Q: What surface does the binder cover? The target is an RNA helicase from a percomorph fish, possibly just one domain of it.

Target sequence: SPCDSFSFHPLARWYQTSSFAIVTVKLRNPENQRCDFYPDRVVYSGRADGRTYRADLQLHGDVVADRCCWEMKSNEPVLRLVKQQPGHWERLLRSKNIFVSYDTDHIEEDEDGTPNGPCFVEDLGKDNWYVNLESGSESD

Starting binder sequence: QAQARRRVFLGYDDYGNPLYENPTEEELLRANAYYYRQQGDEEMYLAFLRRYRAARRRRAQQQ

Backbone model:
Amino acid sequence: SPCDSFSFHPLARWYQTSSFAIVTVKLRNPENQRCDFYPDRVVYSGRADGRTYRADLQLHGDVVADRCCWEMKSNEPVLRLVKQQPGHWERLLRSKNIFVSYDTDHIEEDEDGTPNGPCFVEDLGKDNWYVNLESGSESD
Amino acid sequence: QAQARRRVFLGYDDYGNPLYENPTEEELLRANAYYYRQQGDEEMYLAFLRRYRAARRRRAQQQ
């Protein structure tokens, strides 16, 4: 297998409307970008800050892949995912992903006509709100 | 006090884990190693773990 072919996972923030999930990949001015949409996942890749980034985002809900698209906004890639069944997603992804967070600063209602309520971060309620990843990574 | 910190806390992900903007190289390597271990991708896990340990060694040698 290739010795030096590896990719970092980028940070991503998302918000939603009844019809869409909007994902911002937090990379500034990435190059060599590719974004492939599937009914149950989206695969983004790009190069930024001397690093290769890739995200294989396995979605909690299904999307209409042919209607999904992406564009650059404020020098960051923004993915627009078209929900197959309109409604509220409790989360973006099928499983835990430490790089993805909800964008509580954003409420959109363009094509849905009715805004989804914001996600209340107050429910997180953690005394030790950061994860100590060092102890987990020392194991081999 | 936290006034000397370089990283910007972004809040929590959907599962309650903290997120940071502008992580250091060492933090990025550690987070990715952990992520790929959770995904069951042993090859990527070991690639990031090796680089993380190398970065830690470089930092320790700068005394």

A: It covers a patch of loops and strands that includes the target's F6, S7, F8 and H9, and a stretch running from S95 to S101. The binder is a 63-residue miniprotein that meets this patch with two short strands and two helices. All the structures are model-generated, and the binding effects are predictions drawn from them rather than measurements.

Q: Taking the starting design as the running best, what does Q38R do in the binder's first helix?

A: It comes out behind in the prediction. Q38 has no lasting partner, whereas the arginine lies against the target's K96. The binder repositions, and its P18 leaves the target's Y130. Bringing two positive side chains together may be the cost. The change is dropped.

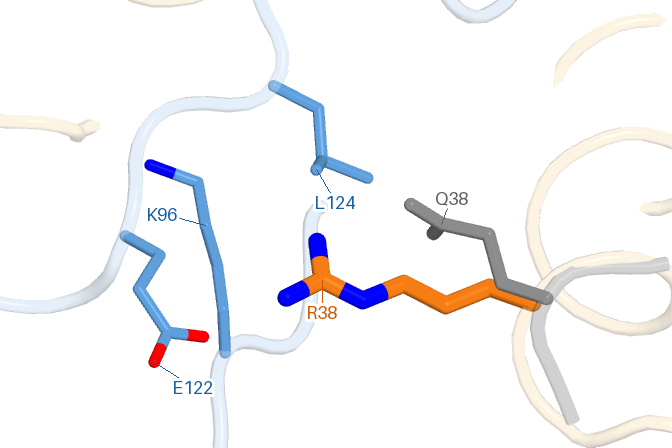
Q38R with the target's K96, E122 and L124, the old binder overlaid on the new pose; in the close-ups, the old side chain is gray, the new one orange and the target's residues blue. Each close-up shows one of several predicted models, with close polar atoms joined by dashes; the description keeps to bonds found in a majority of the models.

Q: What about M44A, in the second helix?

A: That is a predicted gain, and the design becomes the running best. Both methionine and alanine touch the target's F6, but with alanine the binder resettles and its E43 and A47 reach that ring too. Its D14 also meets the target's K96, while its P18, R30 and R51 lose contacts. The smaller side chain probably lets the helix fit more closely around F6.

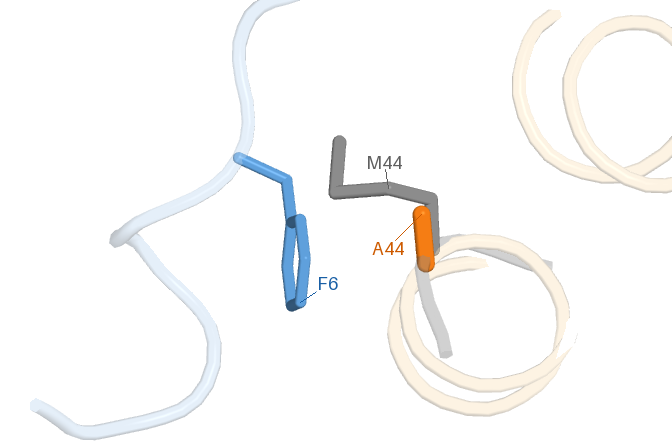
M44A beside the target's F6, with the old binder overlaid on the new pose.

Q: With A44 in place, how does E21D fare in the loop after the second strand?

A: Predicted binding is improved. E21 forms a salt bridge with the target's K26 but also sits near the target's negatively charged E76. The shorter aspartate only grazes the target's L11 and K26. Relief from repulsion may outweigh the lost bridge, though the binder's A31 also gains contact with the target's W129, and its Y52 a hydrogen bond to E134. The running best now carries M44A and E21D.

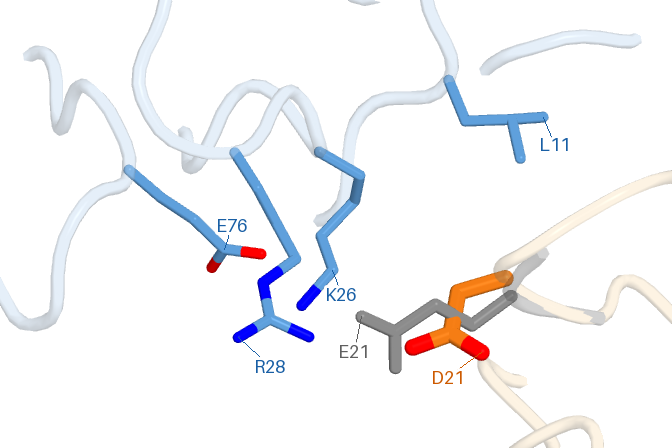
E21D with the target's L11, K26, R28 and E76.

Q: And Y36L, in the first helix?

A: It comes out far behind in the prediction. Y36 donates a hydrogen bond to the backbone of the target's S7, while leucine has no hydroxyl and finds no steady partner. The binder's E43, A44 and A47 all lose the target's F6, and gains elsewhere, including a salt bridge from its E25 to the target's R51, do not compensate. The tyrosine seems to hold this part of the interface together, and it stays.

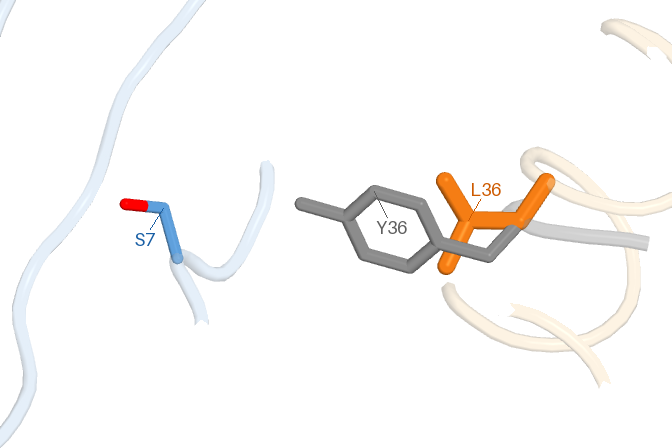
Y36L beside the target's S7.

Q: What happens with A31V, in the same helix?

A: It is expected to hurt. A31 rests against the target's F99 and W129; valine keeps F99 but trades W129 for I98. The binder's Y45 and Y52 also lose the target's L133 and E134, respectively. A branched side chain may fit this spot less well, and it suits a helix less than alanine does. A31 is retained.

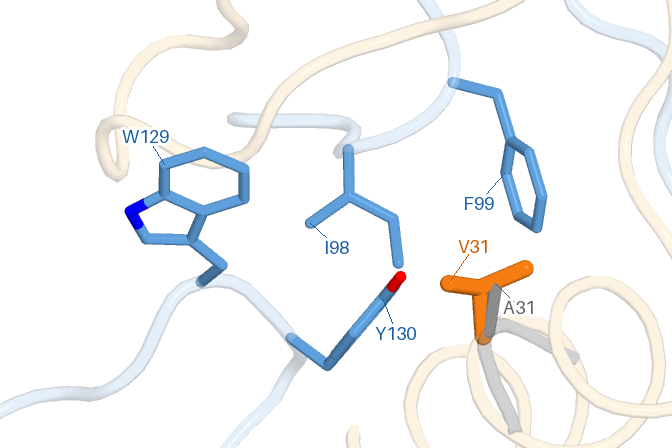
A31V among the target's I98, F99, W129 and Y130.

Q: How does L10Y do, in the first strand?

A: Predicted binding is essentially unchanged. L10 touches the target's R13 and K26, and its backbone hydrogen-bonds to R13. With the binder reoriented, tyrosine spreads across the target's L11, R13, F99, V100 and S101 and bonds to the backbone of A12. Meanwhile the binder's Y15 loses the target's K96, and its A31 loses W129. The gains and losses appear to cancel, so the running best keeps leucine.

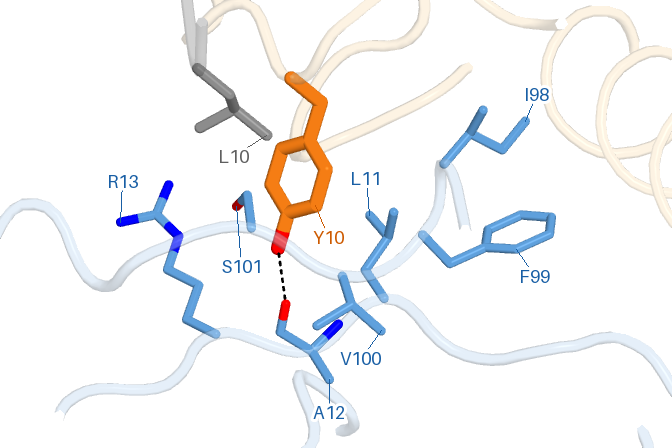
L10Y with the target's L11, A12, R13, I98, F99, V100 and S101, the old binder overlaid on the new pose.

Q: What about the neighboring position, with G11H?

A: The prediction shows neither a clear gain nor a clear loss. Glycine just brushes the target's Y102, while histidine leans on the target's I98 and hydrogen-bonds to its backbone. The binder moves, giving its D14 a salt bridge to the target's K96, but its L10 loses K26 and the bond to R13, and its Y15 loses K96. This looks like another even trade, and it is not adopted.

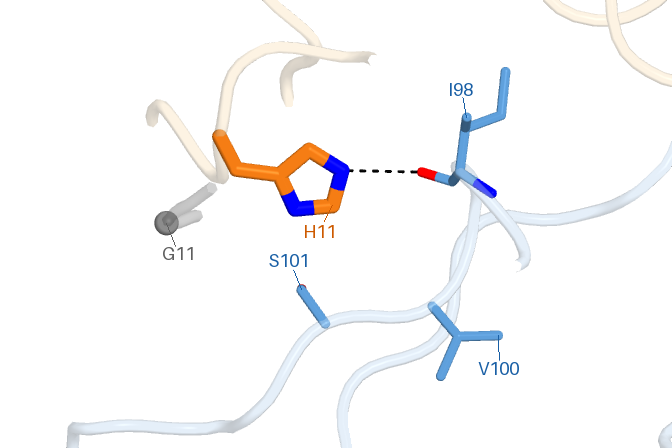
G11H with the target's I98, V100 and S101, the old binder overlaid on the new pose.

Q: And D13V, further along that strand?

A: It is predicted to be harmless, with no real benefit. Aspartate and valine both contact the target's I98, which might seem a better match for the hydrophobic valine. However, the binder's placement changes, its L10 leaves the target's R13 and K26, and its D14 approaches the like-charged E134 of the target. These may offset any advantage. D13 stays.

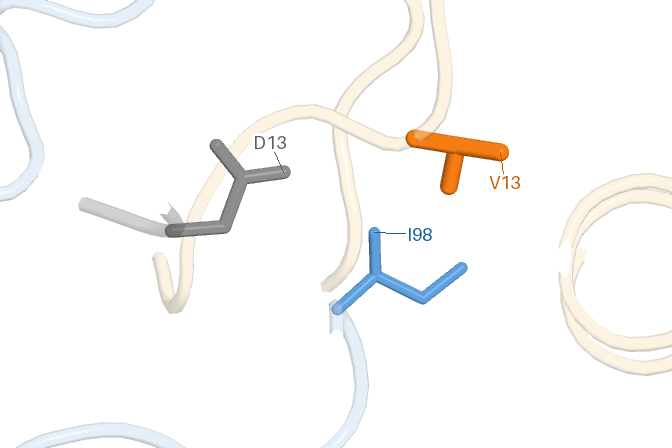
D13V beside the target's I98, with the old binder overlaid on the new pose.

Q: What does N32W do, in the middle of the first helix?

A: It brings a large predicted loss. N32 lies against the target's F8 and hydrogen-bonds to the backbone of H9. With tryptophan, the binder cannot be placed reliably, so there are no new contacts to interpret. The bulky ring probably cannot fit where the small amide does, or reproduce its bond. The change is set aside.

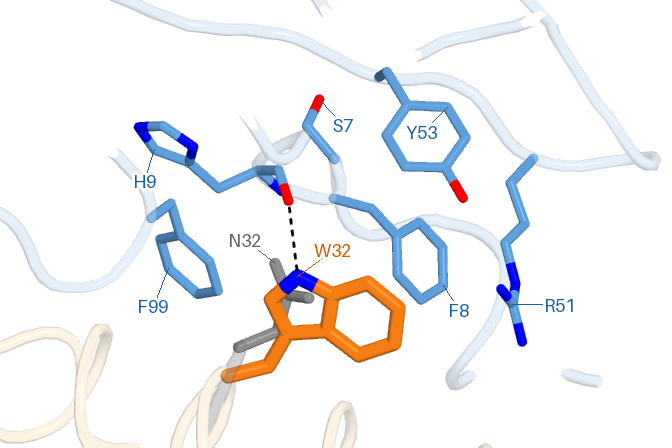
N32W with the target's S7, F8, H9, R51, Y53 and F99.

Q: How about A33L, one residue along?

A: Predicted binding is sharply reduced. A33 touches the target's L133, but leucine keeps no consistent contact. The binder sits differently, and its L10 loses the bond to the target's R13, its Y15 loses K96 and its R30 loses Y130. The extra bulk may disturb the seating of the helix, though the contacts do not fully explain so large a drop. Alanine remains.

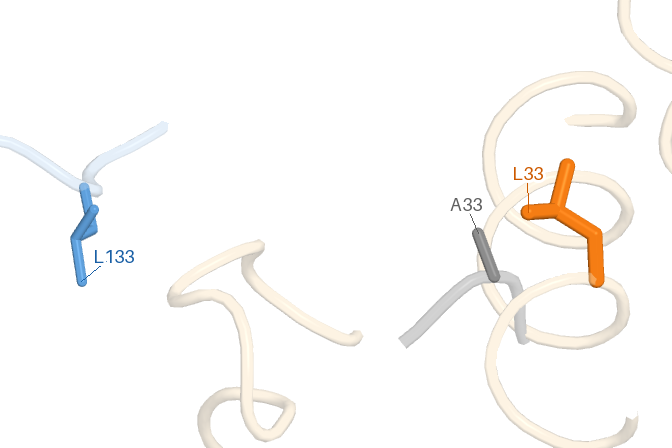
A33L beside the target's L133.

Q: Back in the first strand, what does G11S do?

A: It comes out about level in the prediction. Glycine's faint contact with the target's Y102 gives way to an equally faint one with I98. As with histidine, the binder moves, its D14 gains a salt bridge to the target's K96, and its L10 and Y15 lose the same contacts. Its L19 also reaches the target's L11. The running best is unchanged.

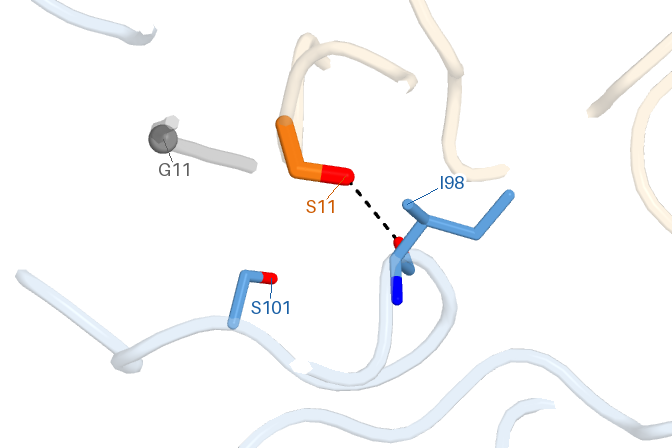
G11S with the target's I98 and S101, the old binder overlaid on the new pose.

Q: And F48Y, in the second helix?

A: It is predicted to be very harmful. F48 nestles against the target's F6 and F8, and the tyrosine design yields no trustworthy arrangement of the complex. The only difference is a hydroxyl, which suggests that this aromatic cluster lacks either the room or a hydrogen-bond partner for it. F48 is kept.

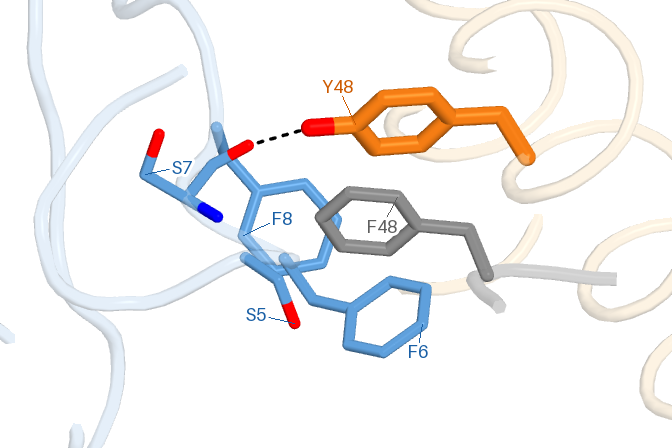
F48Y with the target's S5, F6, S7 and F8.

Q: What comes of R53K, later in that helix?

A: Predicted binding hardly moves. Arginine only skims the target's S137, and lysine makes similarly glancing contact with E134, E138 and D140 in the target's acidic tail. The binder's Y45 loses the target's L133 and its Y52 loses E134, with little apparent cost. Either positive side chain seems acceptable, and arginine stays.

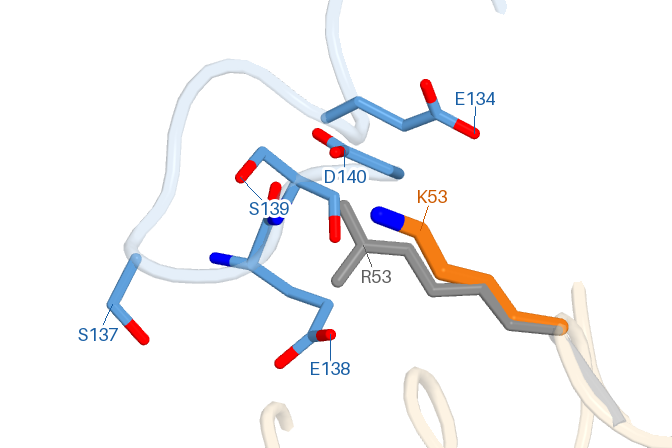
R53K with the target's E134, S137, E138, S139 and D140.

Q: What about E43L, near the start of that helix?

A: This change is predicted to be neutral. Glutamate and leucine both lie alongside the target's F6, and the binder's Y45 and Y52 again lose their contacts. The carbon portion of glutamate may already supply what the ring needs here. The running best keeps E43.

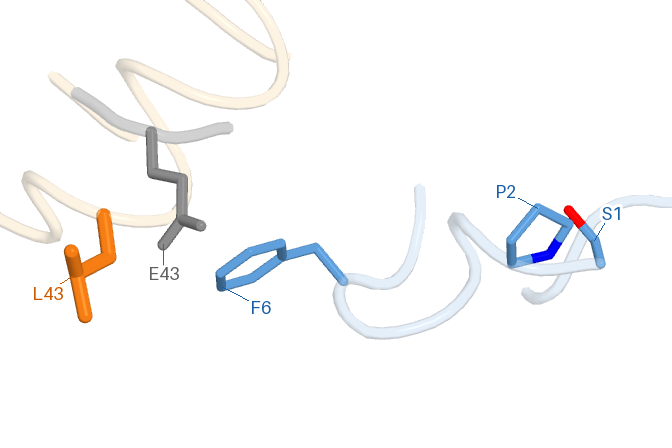
E43L with the target's S1, P2 and F6.

Q: How does P23M fare, in the loop before the first helix?

A: It comes out ahead in the prediction. Methionine touches the target's L11, as proline does. In addition, the binder's L10 now reaches that leucine and its L19 meets the target's F99, while the Y45 and Y52 contacts disappear. A longer, more flexible side chain may help these hydrophobic residues close together. P23M joins M44A and E21D in the running best.

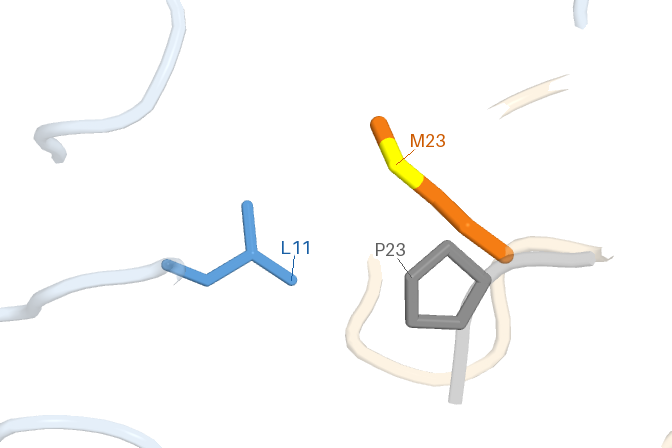
P23M beside the target's L11, with the old binder overlaid on the new pose.

Q: On that background, what does G11T do in the first strand?

A: Predicted binding is reduced. Glycine now sits lightly by the target's S101, Y102 and T104. Threonine instead hydrogen-bonds to the target's E122, and the binder is displaced, its L10 losing K26 and the backbone bonds to R13 and S101. Histidine and serine also unsettle L10 without a net cost, so size alone is no explanation. Threonine's branching may matter, or the M23 background may offer more to lose. Glycine stays.

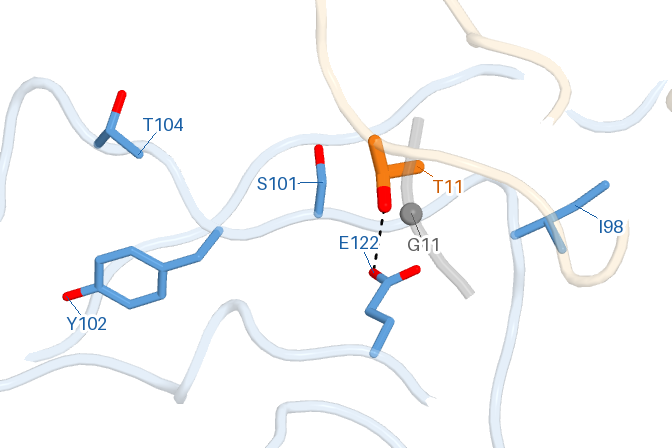
G11T with the target's I98, S101, Y102, T104 and E122.

Q: Which design is best overall?

A: The one carrying M44A, E21D and P23M. It comes out far ahead of the start in the prediction, and its interface is modelled with confidence.

Its sequence is: QAQARRRVFLGYDDYGNPLYDNMTEEELLRANAYYYRQQGDEEAYLAFLRRYRAARRRRAQQQ

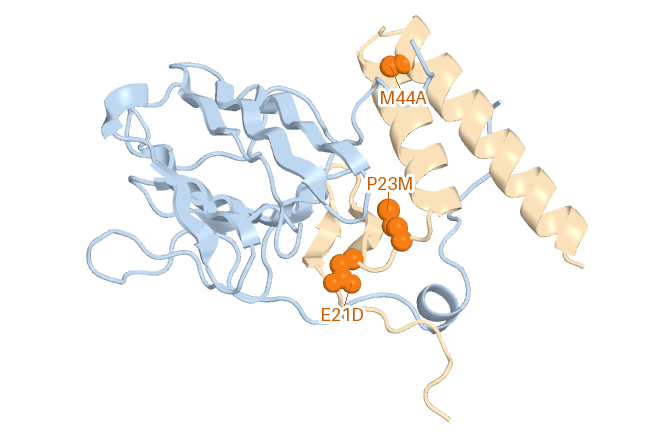
The whole final complex, with the target pale blue, the binder pale orange and the side chains that differ from the start as orange spheres.

Q: What does this target want from a binder?

A: The predictions favor a close fit around the target's F6 and F8, with phenylalanine at binder position 48 and a small alanine at 44. They favor N32 and Y36, whose side chains hydrogen-bond to the target's backbone at H9 and S7. The binder's A31 and A33 are better left small.

They also favor a hydrophobic group of the binder's L10, L19 and M23 around the target's L11, and aspartate over glutamate at binder position 21. Glycine at 11 is compatible with backbone bonds from the binder's L10 and Y12 to the target's S101 and Y102. Binder positions 10, 13, 43 and 53 tolerate the alternatives tried, without a predicted gain.

The changes to avoid in the binder, according to the predictions, are above all tryptophan at 32, leucine at 33 or 36 and tyrosine at 48. Valine at 31, threonine at 11 and arginine at 38, beside the target's K96, are also expected to hurt.